# Designing a minibinder against a DUF7674 domain protein

The target was a DUF7674 domain-containing protein from Actinomycetes.

Target sequence: MTTPGVPPTDGTTPQPPAPGAPGGSAPAPAASPDVRFVEELVAELPGFADAYEAHVFNENGVLPHVFFMDVVEETVQAFLGEESDVPDWRRTLDFLEERTGSDTPEVQAVIVTSFLNDLPYPGQPGHDIVRHLPPRMAATFSRIRPKG

Starting binder, the first baseline: MDARREAKRLYEEYFTIIEQIDKDEFEDFLESLLDSFIDLLVELADDEDEVDEAFDRFIVFIDFLFDRHGIPFDEDEFRDELQSRFEEAKEER

The predicted pose of the binder on its target:
């Protein structure tokens, strides 16, 4: 009956008909800590914004362990000097270093298993980036990958 | 189909679940996780090198989960278990 009257006061006059708007819909209420960690990364390092938008489109949401496949790839590309449109790899390492050893298990899992453990293996392009890991990340990396 | 990408999805699903479960439920969830991971490899990884790399990555993830739950982890024994399960699953196809 009064379907219209007020629903829109849903305060979200639905994201305007501008579907071309970036994936900036209202943030998920109660995003898990690892999802918030990804959103912080993209906010601090906007060069990840294109990868983030593609990820959200493809996955219909944020899957941090999957998104970090792109983070690793773009960080290594930047290290090798292959792209200027990707975030500065030193800034990315610094961002991650500040959060390495977090008391938040979800964030720690992403950094350890989906960034550090996904860095190139010896003989692969970009492996030298491991020599530039800041101290906490380097210590963790040495434990999980003692042979490099 | 990309085995590495599908394994990451599995990490997403199971990390959230296993962090919330009771220790009484841990073994059942671990069995479910192992079954899902092995099924992924049988379906998607035909190269023995790819399987070995997948085991290497999975073992780091499992070690992380065991450490968080205070459960001792023997990497060599676990790798043997993965290999045995993989061979058995391939024969059942």
């Amino acid at each position: 009956m009064t379907t219209p009257g007020v629903p829109p006061t849903d305060g979200t006059t639905p994201q305007p008909p501008a579907p071309g708007a970036p994936g900036g819909s209202a943030p998920a209420p109660a995003a898990s800590p690892d999802v918030r960690f990804v959103e912080e990364l993209v906010a601090e390092l906007p060069g990840f914004a294109d990868a983030y938008e593609a990820h959200v489109f493809n996955e219909n949401g944020v899957l941090p362990h999957v998104f970090f496949m792109d983070v690793v790839e773009e960080t290594v590309q930047a290290f090798l000097g292959e792209e200027s449109d990707v975030p500065d790899w030193r800034r990315t390492l610094d961002f991650l270093e500040e959060r390495t050893g977090s008391d938040t298990p979800e964030v720690q899992a992403v950094i350890v298993t989906s960034f550090l453990n996904d860095l190139p293996y010896p003989g692969q392009p970009g492996h030298d980036i491991v020599r530039h890991l800041p101290p906490r990340m380097a210590a963790t990396f040495s434990r999980i990958r003692p042979k490099g | 189909m990309d085995a590495r990408r599908e394994a990451k999805r599995l990490y997403e699903e199971y990390f959230t679940i296993i962090e919330q479960i009771d220790k009484d439920e841990f073994e059942d969830f671990l069995e479910s996780l192992l079954d899902s991971f092995i099924d992924l490899l049988v379906e998607l990884a035909d190269d023995e090198d790819e399987v070995d790399e997948a085991f290497d990555r999975f073992i780091v993830f499992i070690d992380f989960l065991f450490d968080r739950h205070g459960i001792p982890f023997d990497e060599d024994e676990f790798r043997d278990e993965l290999q045995s399960r993989f061979e058995e699953a391939k024969e059942e196809r």

Every structure and every verdict on binding here was computed; nothing was measured in a laboratory.

## F64S

The first variant made one swap, F64S, on the binder's helix 3. It was predicted to leave the hold of the binder on the target looser than the baseline's, so the baseline stayed. Phe64 had lain against the target's Gln108, Ala109, Val112 and Thr113, while Ser64 only grazed Ala109. Serine is small and polar, and probably could not fill the space the aromatic ring had occupied.

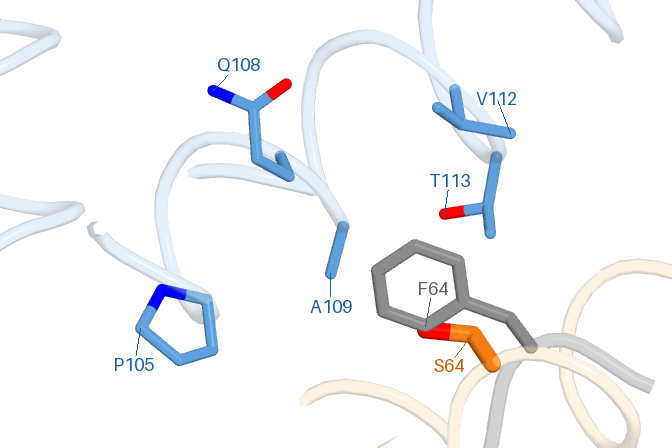
F64S on the binder, with the old side chain in gray, the new one in orange and target residues Pro105, Gln108, Ala109, Val112 and Thr113 in blue. Dashes in these pictures mark polar contacts in a single prediction; the discussion ignores those that don't recur across predictions.

## R4A and F64M

This variant paired R4A, on helix 1, with F64M, on helix 3. Summary for the pair: a predicted setback, and neither swap was kept. Arg4 had touched the target's Met69 and formed a salt bridge with Asp118; Ala4 kept only a faint contact with Met69. Met64 still covered Ala109 and Val112 but lost Gln108 and Thr113. Alanine has no charge to offer Asp118, which may have hurt, though the pairing hides each swap's share.

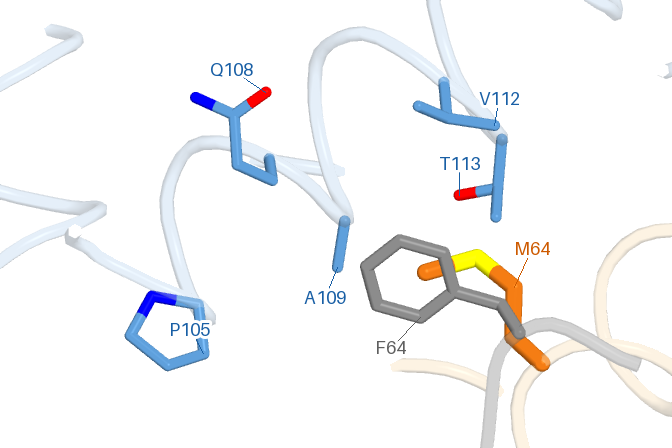
F64M on the binder, drawn with target residues Pro105, Gln108, Ala109, Val112 and Thr113.

## R57L

Next came R57L alone, on helix 3. Carrying it, the binder was predicted to be weaker than the baseline, and the swap was dropped. Arg57 had formed a salt bridge with the target's Asp118, whereas Leu57 barely reached Asn117 and Asp118. The binder's Arg9, Tyr11 and Val60 picked up new contacts, but Arg4 lost Met69, Val60 lost Ile144, and Lys8 lost its hydrogen bond to the backbone of Thr113. Those losses elsewhere may have mattered as much as the change at position 57.

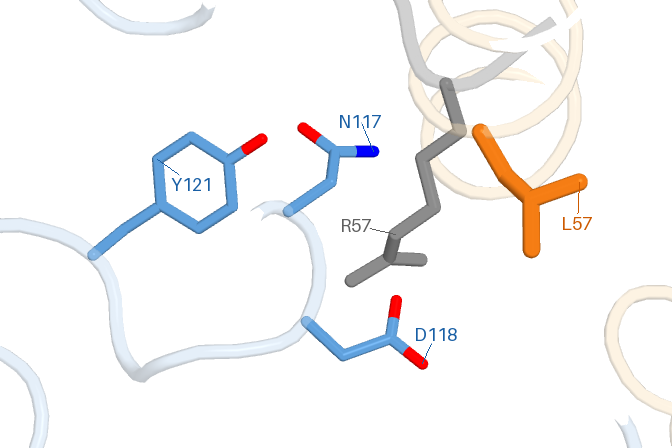
R57L on the binder, drawn with target residues Asn117, Asp118 and Tyr121.

## R4K and E12D

Two swaps on helix 1 followed, R4K and E12D, each keeping its residue's charge. Together they were predicted to leave the binder's hold tighter than the baseline's, and both were carried forward. Lys4 repeated Arg4's contacts, touching Met69 and pairing with Asp118. Glu12 had touched the target's Leu63 and His65 and hydrogen-bonded to the backbone of His65. Asp12 kept all that, and added contact with Pro64 and a hydrogen bond to the backbone of Val66. The shorter acid may simply have fitted better here, even with the target's Asp34, a like charge, close by. The gain belongs to the pair, as neither swap was tried alone.

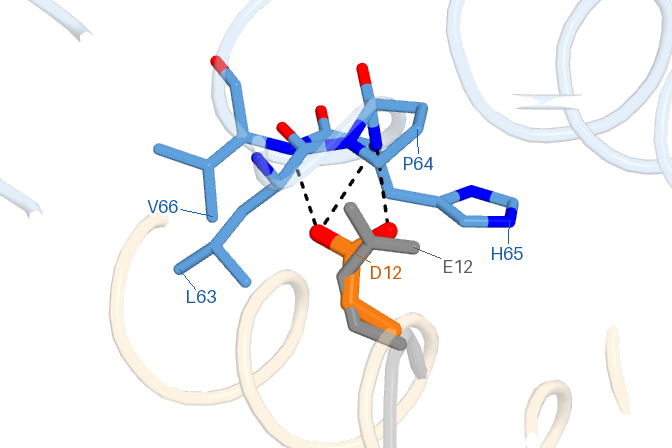
E12D on the binder, with the old binder laid onto the new pose and target residues Leu63, Pro64, His65 and Val66 drawn.

## I17L

On the new baseline, I17L changed one residue of helix 1. Summary for I17L: a predicted improvement, and it was kept. The contacts don't explain this, because neither Ile17 nor Leu17 held any steady contact with the target. Leucine generally suits a helix better than isoleucine, so the benefit may have come from within the binder.

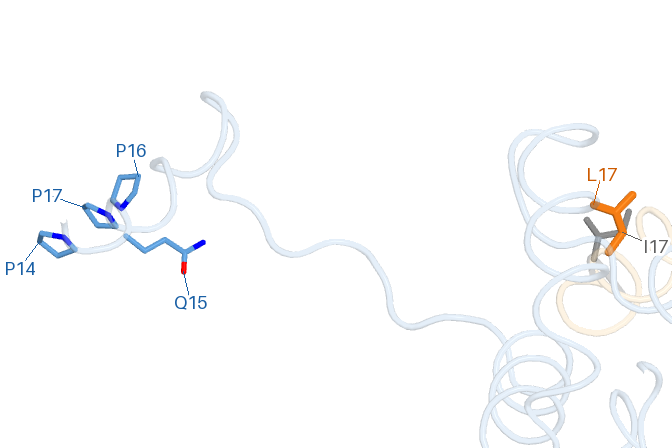
I17L on the binder, drawn with target residues Pro14, Gln15, Pro16 and Pro17.

## K4I and R68I

This variant joined K4I, on helix 1, to R68I, on helix 3. The binder carrying both was predicted to be weaker than the baseline, which stayed in place. Lys4 had touched the target's Met69 and Asp118, and Ile4 held neither steadily. Ile68 kept Arg68's contact with Pro105. Losing a positive charge near Asp118 is a plausible cause, but the variant did not isolate it.

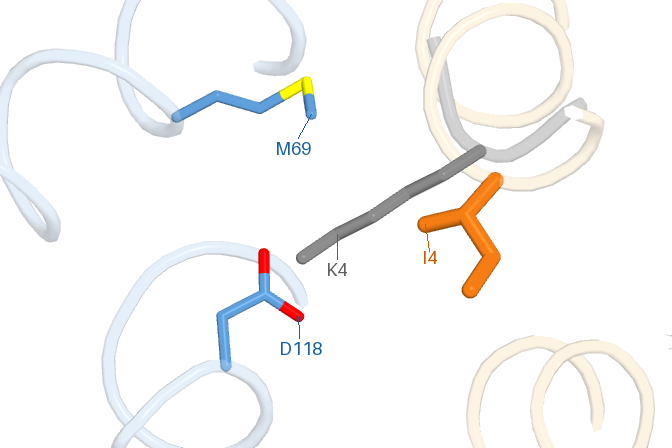
K4I on the binder, drawn with target residues Met69 and Asp118.

## Y11S and V60T

Here Y11S, on helix 1, was combined with V60T, on helix 3. The pair was predicted to leave the hold much looser than the baseline's, and both swaps were discarded. Ser11 still touched the target's His65, as Tyr11 had. Thr60 kept Thr113 but lost Ile144. Both new side chains are less greasy than the old ones, which may have weakened the packing, but the listed contacts changed too little to account for so large a drop.

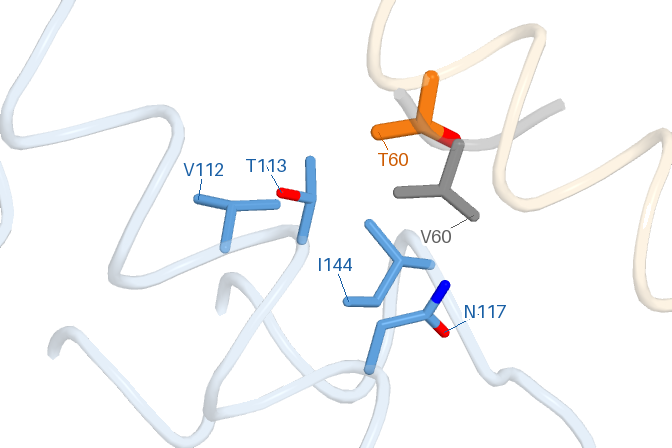
V60T on the binder, drawn with target residues Val112, Thr113, Asn117 and Ile144.

## D12L and R57H

The next variant carried D12L, on helix 1, and R57H, on helix 3. Summary for the pair: a large predicted setback, with neither swap kept. Asp12 had hydrogen-bonded to the backbones of the target's His65 and Val66; Leu12 touched only Leu63. His57 did gain contact with Asn117, including a hydrogen bond from its own backbone. The whole pose shifted, though, and Lys4 and Lys8 lost contacts as well. Leucine cannot make the aspartate's hydrogen bonds, which probably contributed.

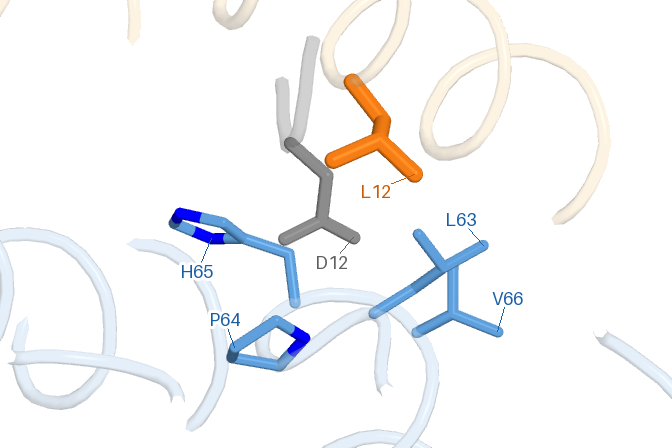
D12L on the binder, drawn with target residues Leu63, Pro64, His65 and Val66.

## V60H and F64Q

Two helix 3 swaps came together, V60H and F64Q. With them the binder was predicted to be weaker than the baseline, so they went no further. His60 gained a hydrogen bond to the backbone of the target's Ile144 but lost Thr113. Gln64 kept Ala109 and lost Gln108. Lys8 also lost its hydrogen bond to the backbone of Thr113. Both swaps put polar groups where greasy ones had been, a likely handicap, though the blame can't be divided.

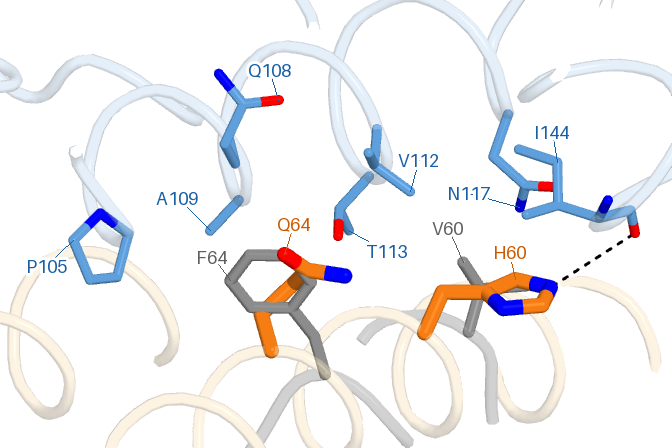
F64Q and V60H on the binder, drawn with target residues Pro105, Gln108, Ala109, Val112, Thr113, Asn117 and Ile144.

## R9H and F61T

This variant paired R9H, on helix 1, with F61T, on helix 3. The hold was predicted to be about as it was in the baseline, and the swaps were not adopted. Arg9's salt bridge with the target's Glu59 became a hydrogen bond from His9, which also touched Val66. Thr61 kept Thr113 but lost His65. Nearby, Phe15 lost Pro105 and Glu106 while Glu19 gained Pro105. These small gains and losses may have cancelled out.

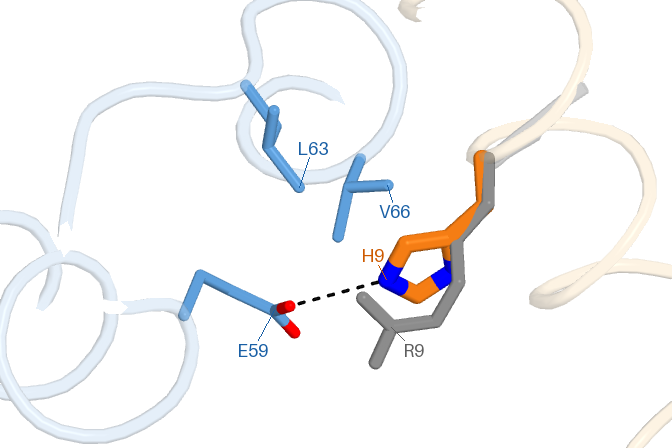
R9H on the binder, drawn with target residues Glu59, Leu63 and Val66.

## F61M and R68L

Helix 3 then took F61M and R68L together. Summary for the pair: a neutral change by prediction, and the baseline stood. Phe61 had touched the target's His65 and Thr113, and Met61 only brushed Thr113. Leu68 kept Arg68's contact with Pro105. Tyr11 gained Thr113, which may have offset some of the loss.

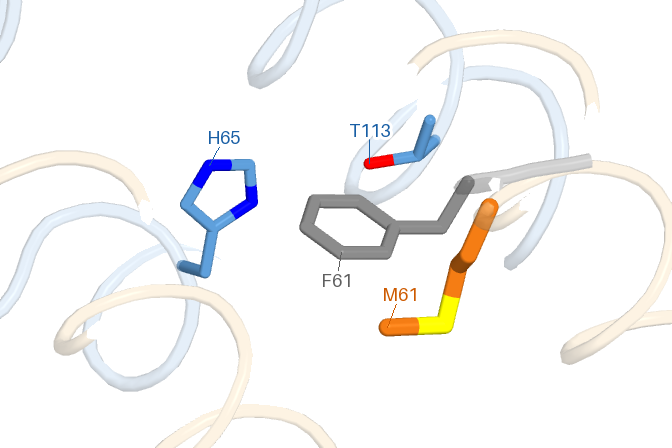
F61M on the binder, drawn with target residues His65 and Thr113.

## K4R and K8R

Two helix 1 lysines became arginines, K4R and K8R. Carrying both, the binder was predicted to be far weaker than the baseline, and neither was kept. Arg4 still touched Met69 and paired with Asp118. Arg8 also kept its salt bridge with Asp118 and its hydrogen bond to Ser114, but exchanged the one to the backbone of Thr113 for one to the backbone of His65. Charge was preserved throughout, so arginine's larger head group may have been the trouble.

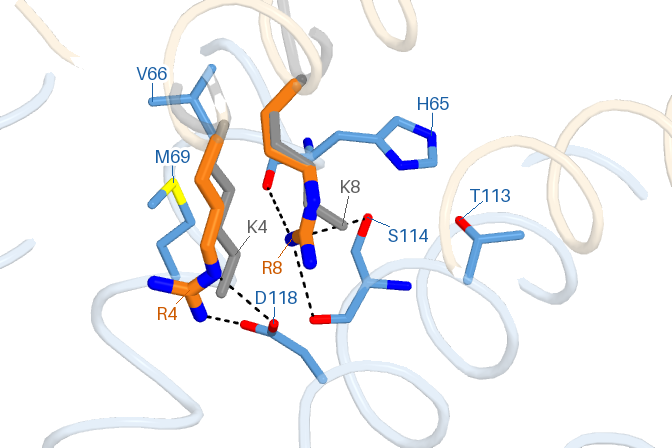
K8R and K4R on the binder, drawn with target residues His65, Val66, Met69, Thr113, Ser114 and Asp118.

## K8L and F64Y

The next pair was K8L, on helix 1, and F64Y, on helix 3. It was predicted to leave the hold far looser than the baseline's, and was dropped. Leu8 still touched the target's His65, Val66 and Met69, but lost Ser114, both hydrogen bonds and the salt bridge with Asp118. Tyr64 kept Phe64's contacts with Gln108 and Ala109. Leucine's lack of charge and polarity at position 8 is the likelier cause, though not an isolated one.

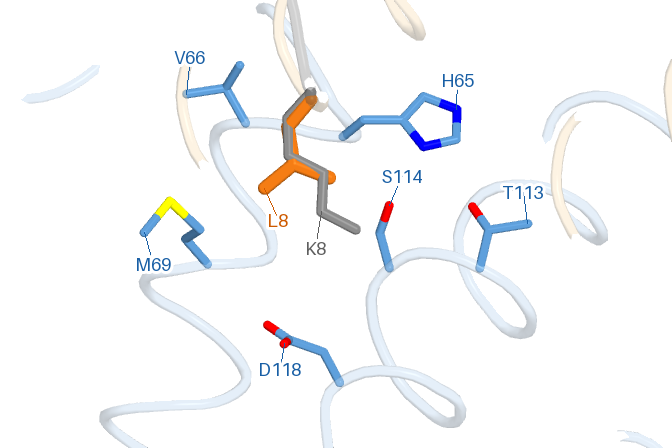
K8L on the binder, drawn with target residues His65, Val66, Met69, Thr113, Ser114 and Asp118.

## R9V and R57E

This variant put R9V on helix 1 and R57E on helix 3. Summary for the pair: a predicted improvement, and both swaps joined the baseline. The contacts don't explain it. Val9 gave up the salt bridge with the target's Glu59 and barely met Val66, while Glu57 placed a like charge near Asp118. The one visible gain was Tyr11 touching Thr113.

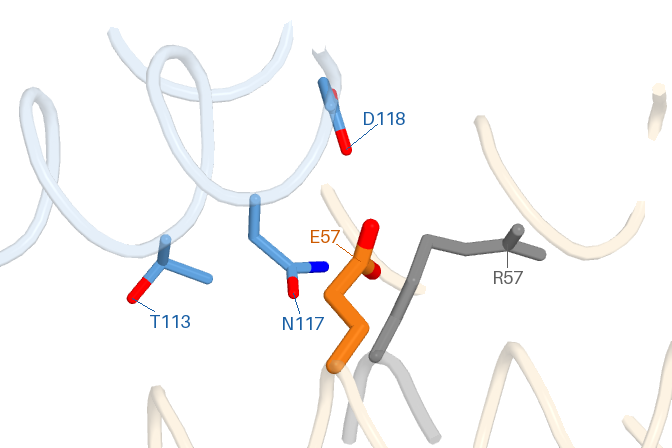
R57E on the binder, drawn with target residues Thr113, Asn117 and Asp118.

## K8A and R68H

On that baseline, K8A, on helix 1, was joined by R68H, on helix 3. The binder was predicted to be far weaker than the baseline, and the swaps were rejected. The model could not place this complex with confidence, so its new contacts can't be read. In the baseline, Lys8 had held Asp118, Ser114 and the backbone of Thr113, while Arg68 had only grazed Glu106. Alanine can make none of those polar contacts with its side chain, a probable reason for the drop.

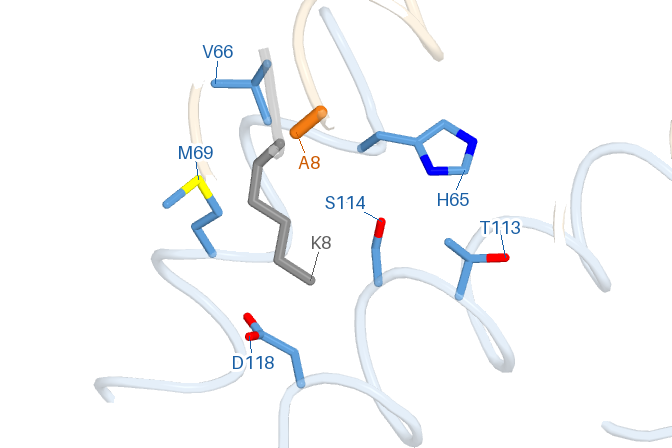
K8A on the binder, in the variant with R68H, drawn with target residues His65, Val66, Met69, Thr113, Ser114 and Asp118.

## K8A and E57Q

K8A then appeared with a different partner, E57Q on helix 3. The pair was predicted to leave the hold far looser than the baseline's, and was not kept. This time the pose was readable: Ala8 touched only His65 and Val66. Gln57 removed the like charge near Asp118 but made only faint contacts, and Val60 lost Val112 and Thr113. The missing lysine again looks the likelier cause.

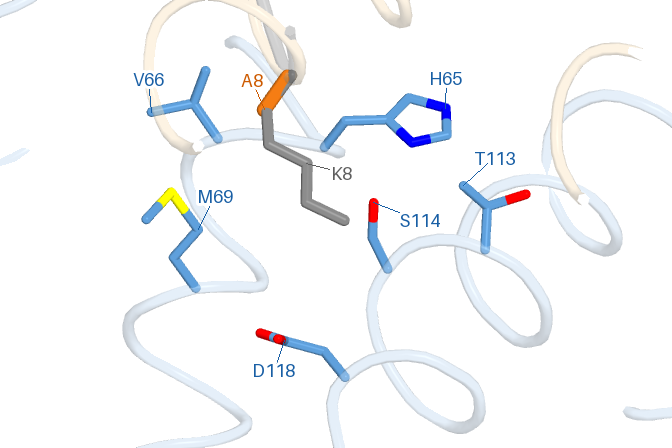
K8A on the binder, in the variant with E57Q, drawn with target residues His65, Val66, Met69, Thr113, Ser114 and Asp118.

## R68H

R68H was also tried alone. Summary for R68H: a neutral change by prediction, and the baseline was left as it stood. Arg68 had barely reached the target's Glu106, and His68 held no steady contact, so there was little to lose. That also suggests K8A did most of the damage when the two were combined.

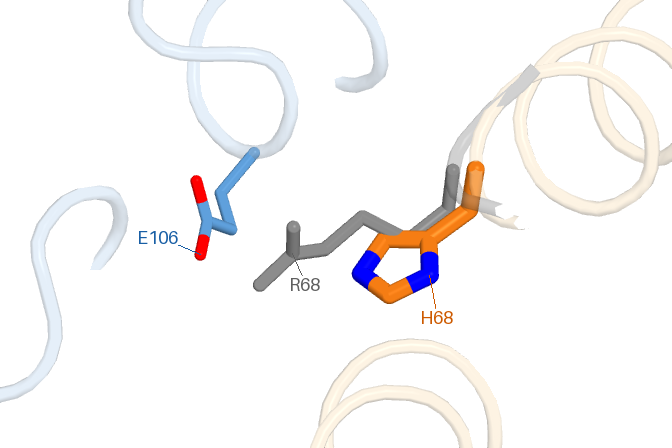
R68H on the binder, drawn with target residue Glu106.

## Y11F

Y11F, on helix 1, removed a single hydroxyl group. Carrying it, the binder was predicted to be far weaker than the baseline, and the swap was refused. Phe11 kept His65 but lost Thr113, and Val60 lost Val112. The hydroxyl evidently mattered to the prediction, but these modest contact changes don't fully show why.

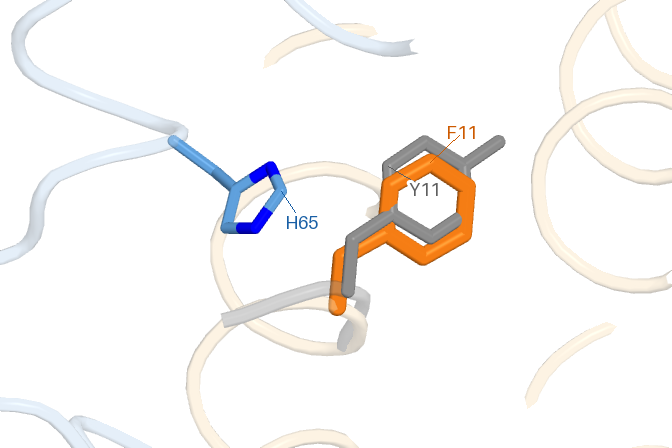
Y11F on the binder, with the old binder laid onto the new pose and target residue His65 drawn.

## The best design and what this target wants

The best design was therefore the baseline that already carried R4K, E12D, I17L, R9V and R57E. It was predicted to bind far better than the starting binder, through a confidently modelled interface.

Final binder: MDAKREAKVLYDEYFTLIEQIDKDEFEDFLESLLDSFIDLLVELADDEDEVDEAFDEFIVFIDFLFDRHGIPFDEDEFRDELQSRFEEAKEER

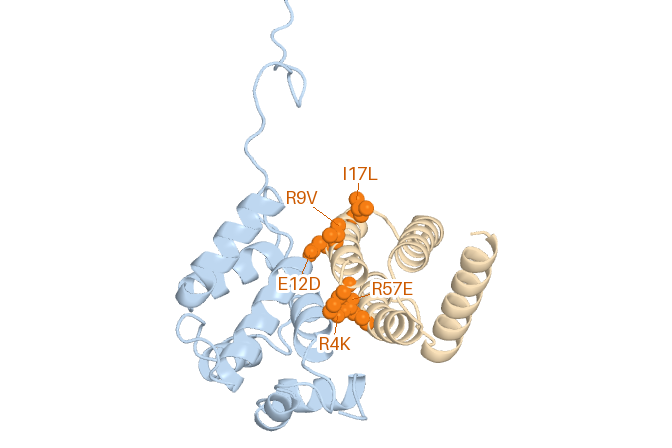
The whole final complex, with the target in pale blue, the binder in pale orange and the side chains that differ from the start as orange spheres.

The predictions favor a binder whose helix 1 carries the polar work. Position 8 wants lysine, which reaches the target's Asp118, Ser114 and the backbone of Thr113; arginine, leucine and alanine all came with large predicted losses, though always alongside another swap. Position 4 also favors a positive charge near Asp118 and Met69, with uncharged residues best avoided. Position 12 favors a short acid that can hydrogen-bond to the backbones of His65 and Val66, and leucine looks a poor choice. Position 11 wants tyrosine, hydroxyl included, as Y11F showed on its own.

Helix 3 supplies the greasy side. Position 64 favors phenylalanine against Gln108, Ala109 and Val112: serine failed alone in the predictions, and methionine, glutamine and tyrosine brought no gain in pairs. Position 60 probably favors valine over more polar residues, though that was never isolated.

Other positions look more forgiving. Arg9's salt bridge with Glu59 seemed dispensable, swaps at 61 came out neutral in pairs, and R68H was neutral alone. At 57, leucine is best avoided, while glutamate was accepted alongside R9V for reasons the contacts don't reveal. I17L is a reminder that a residue away from the target can still shift the prediction.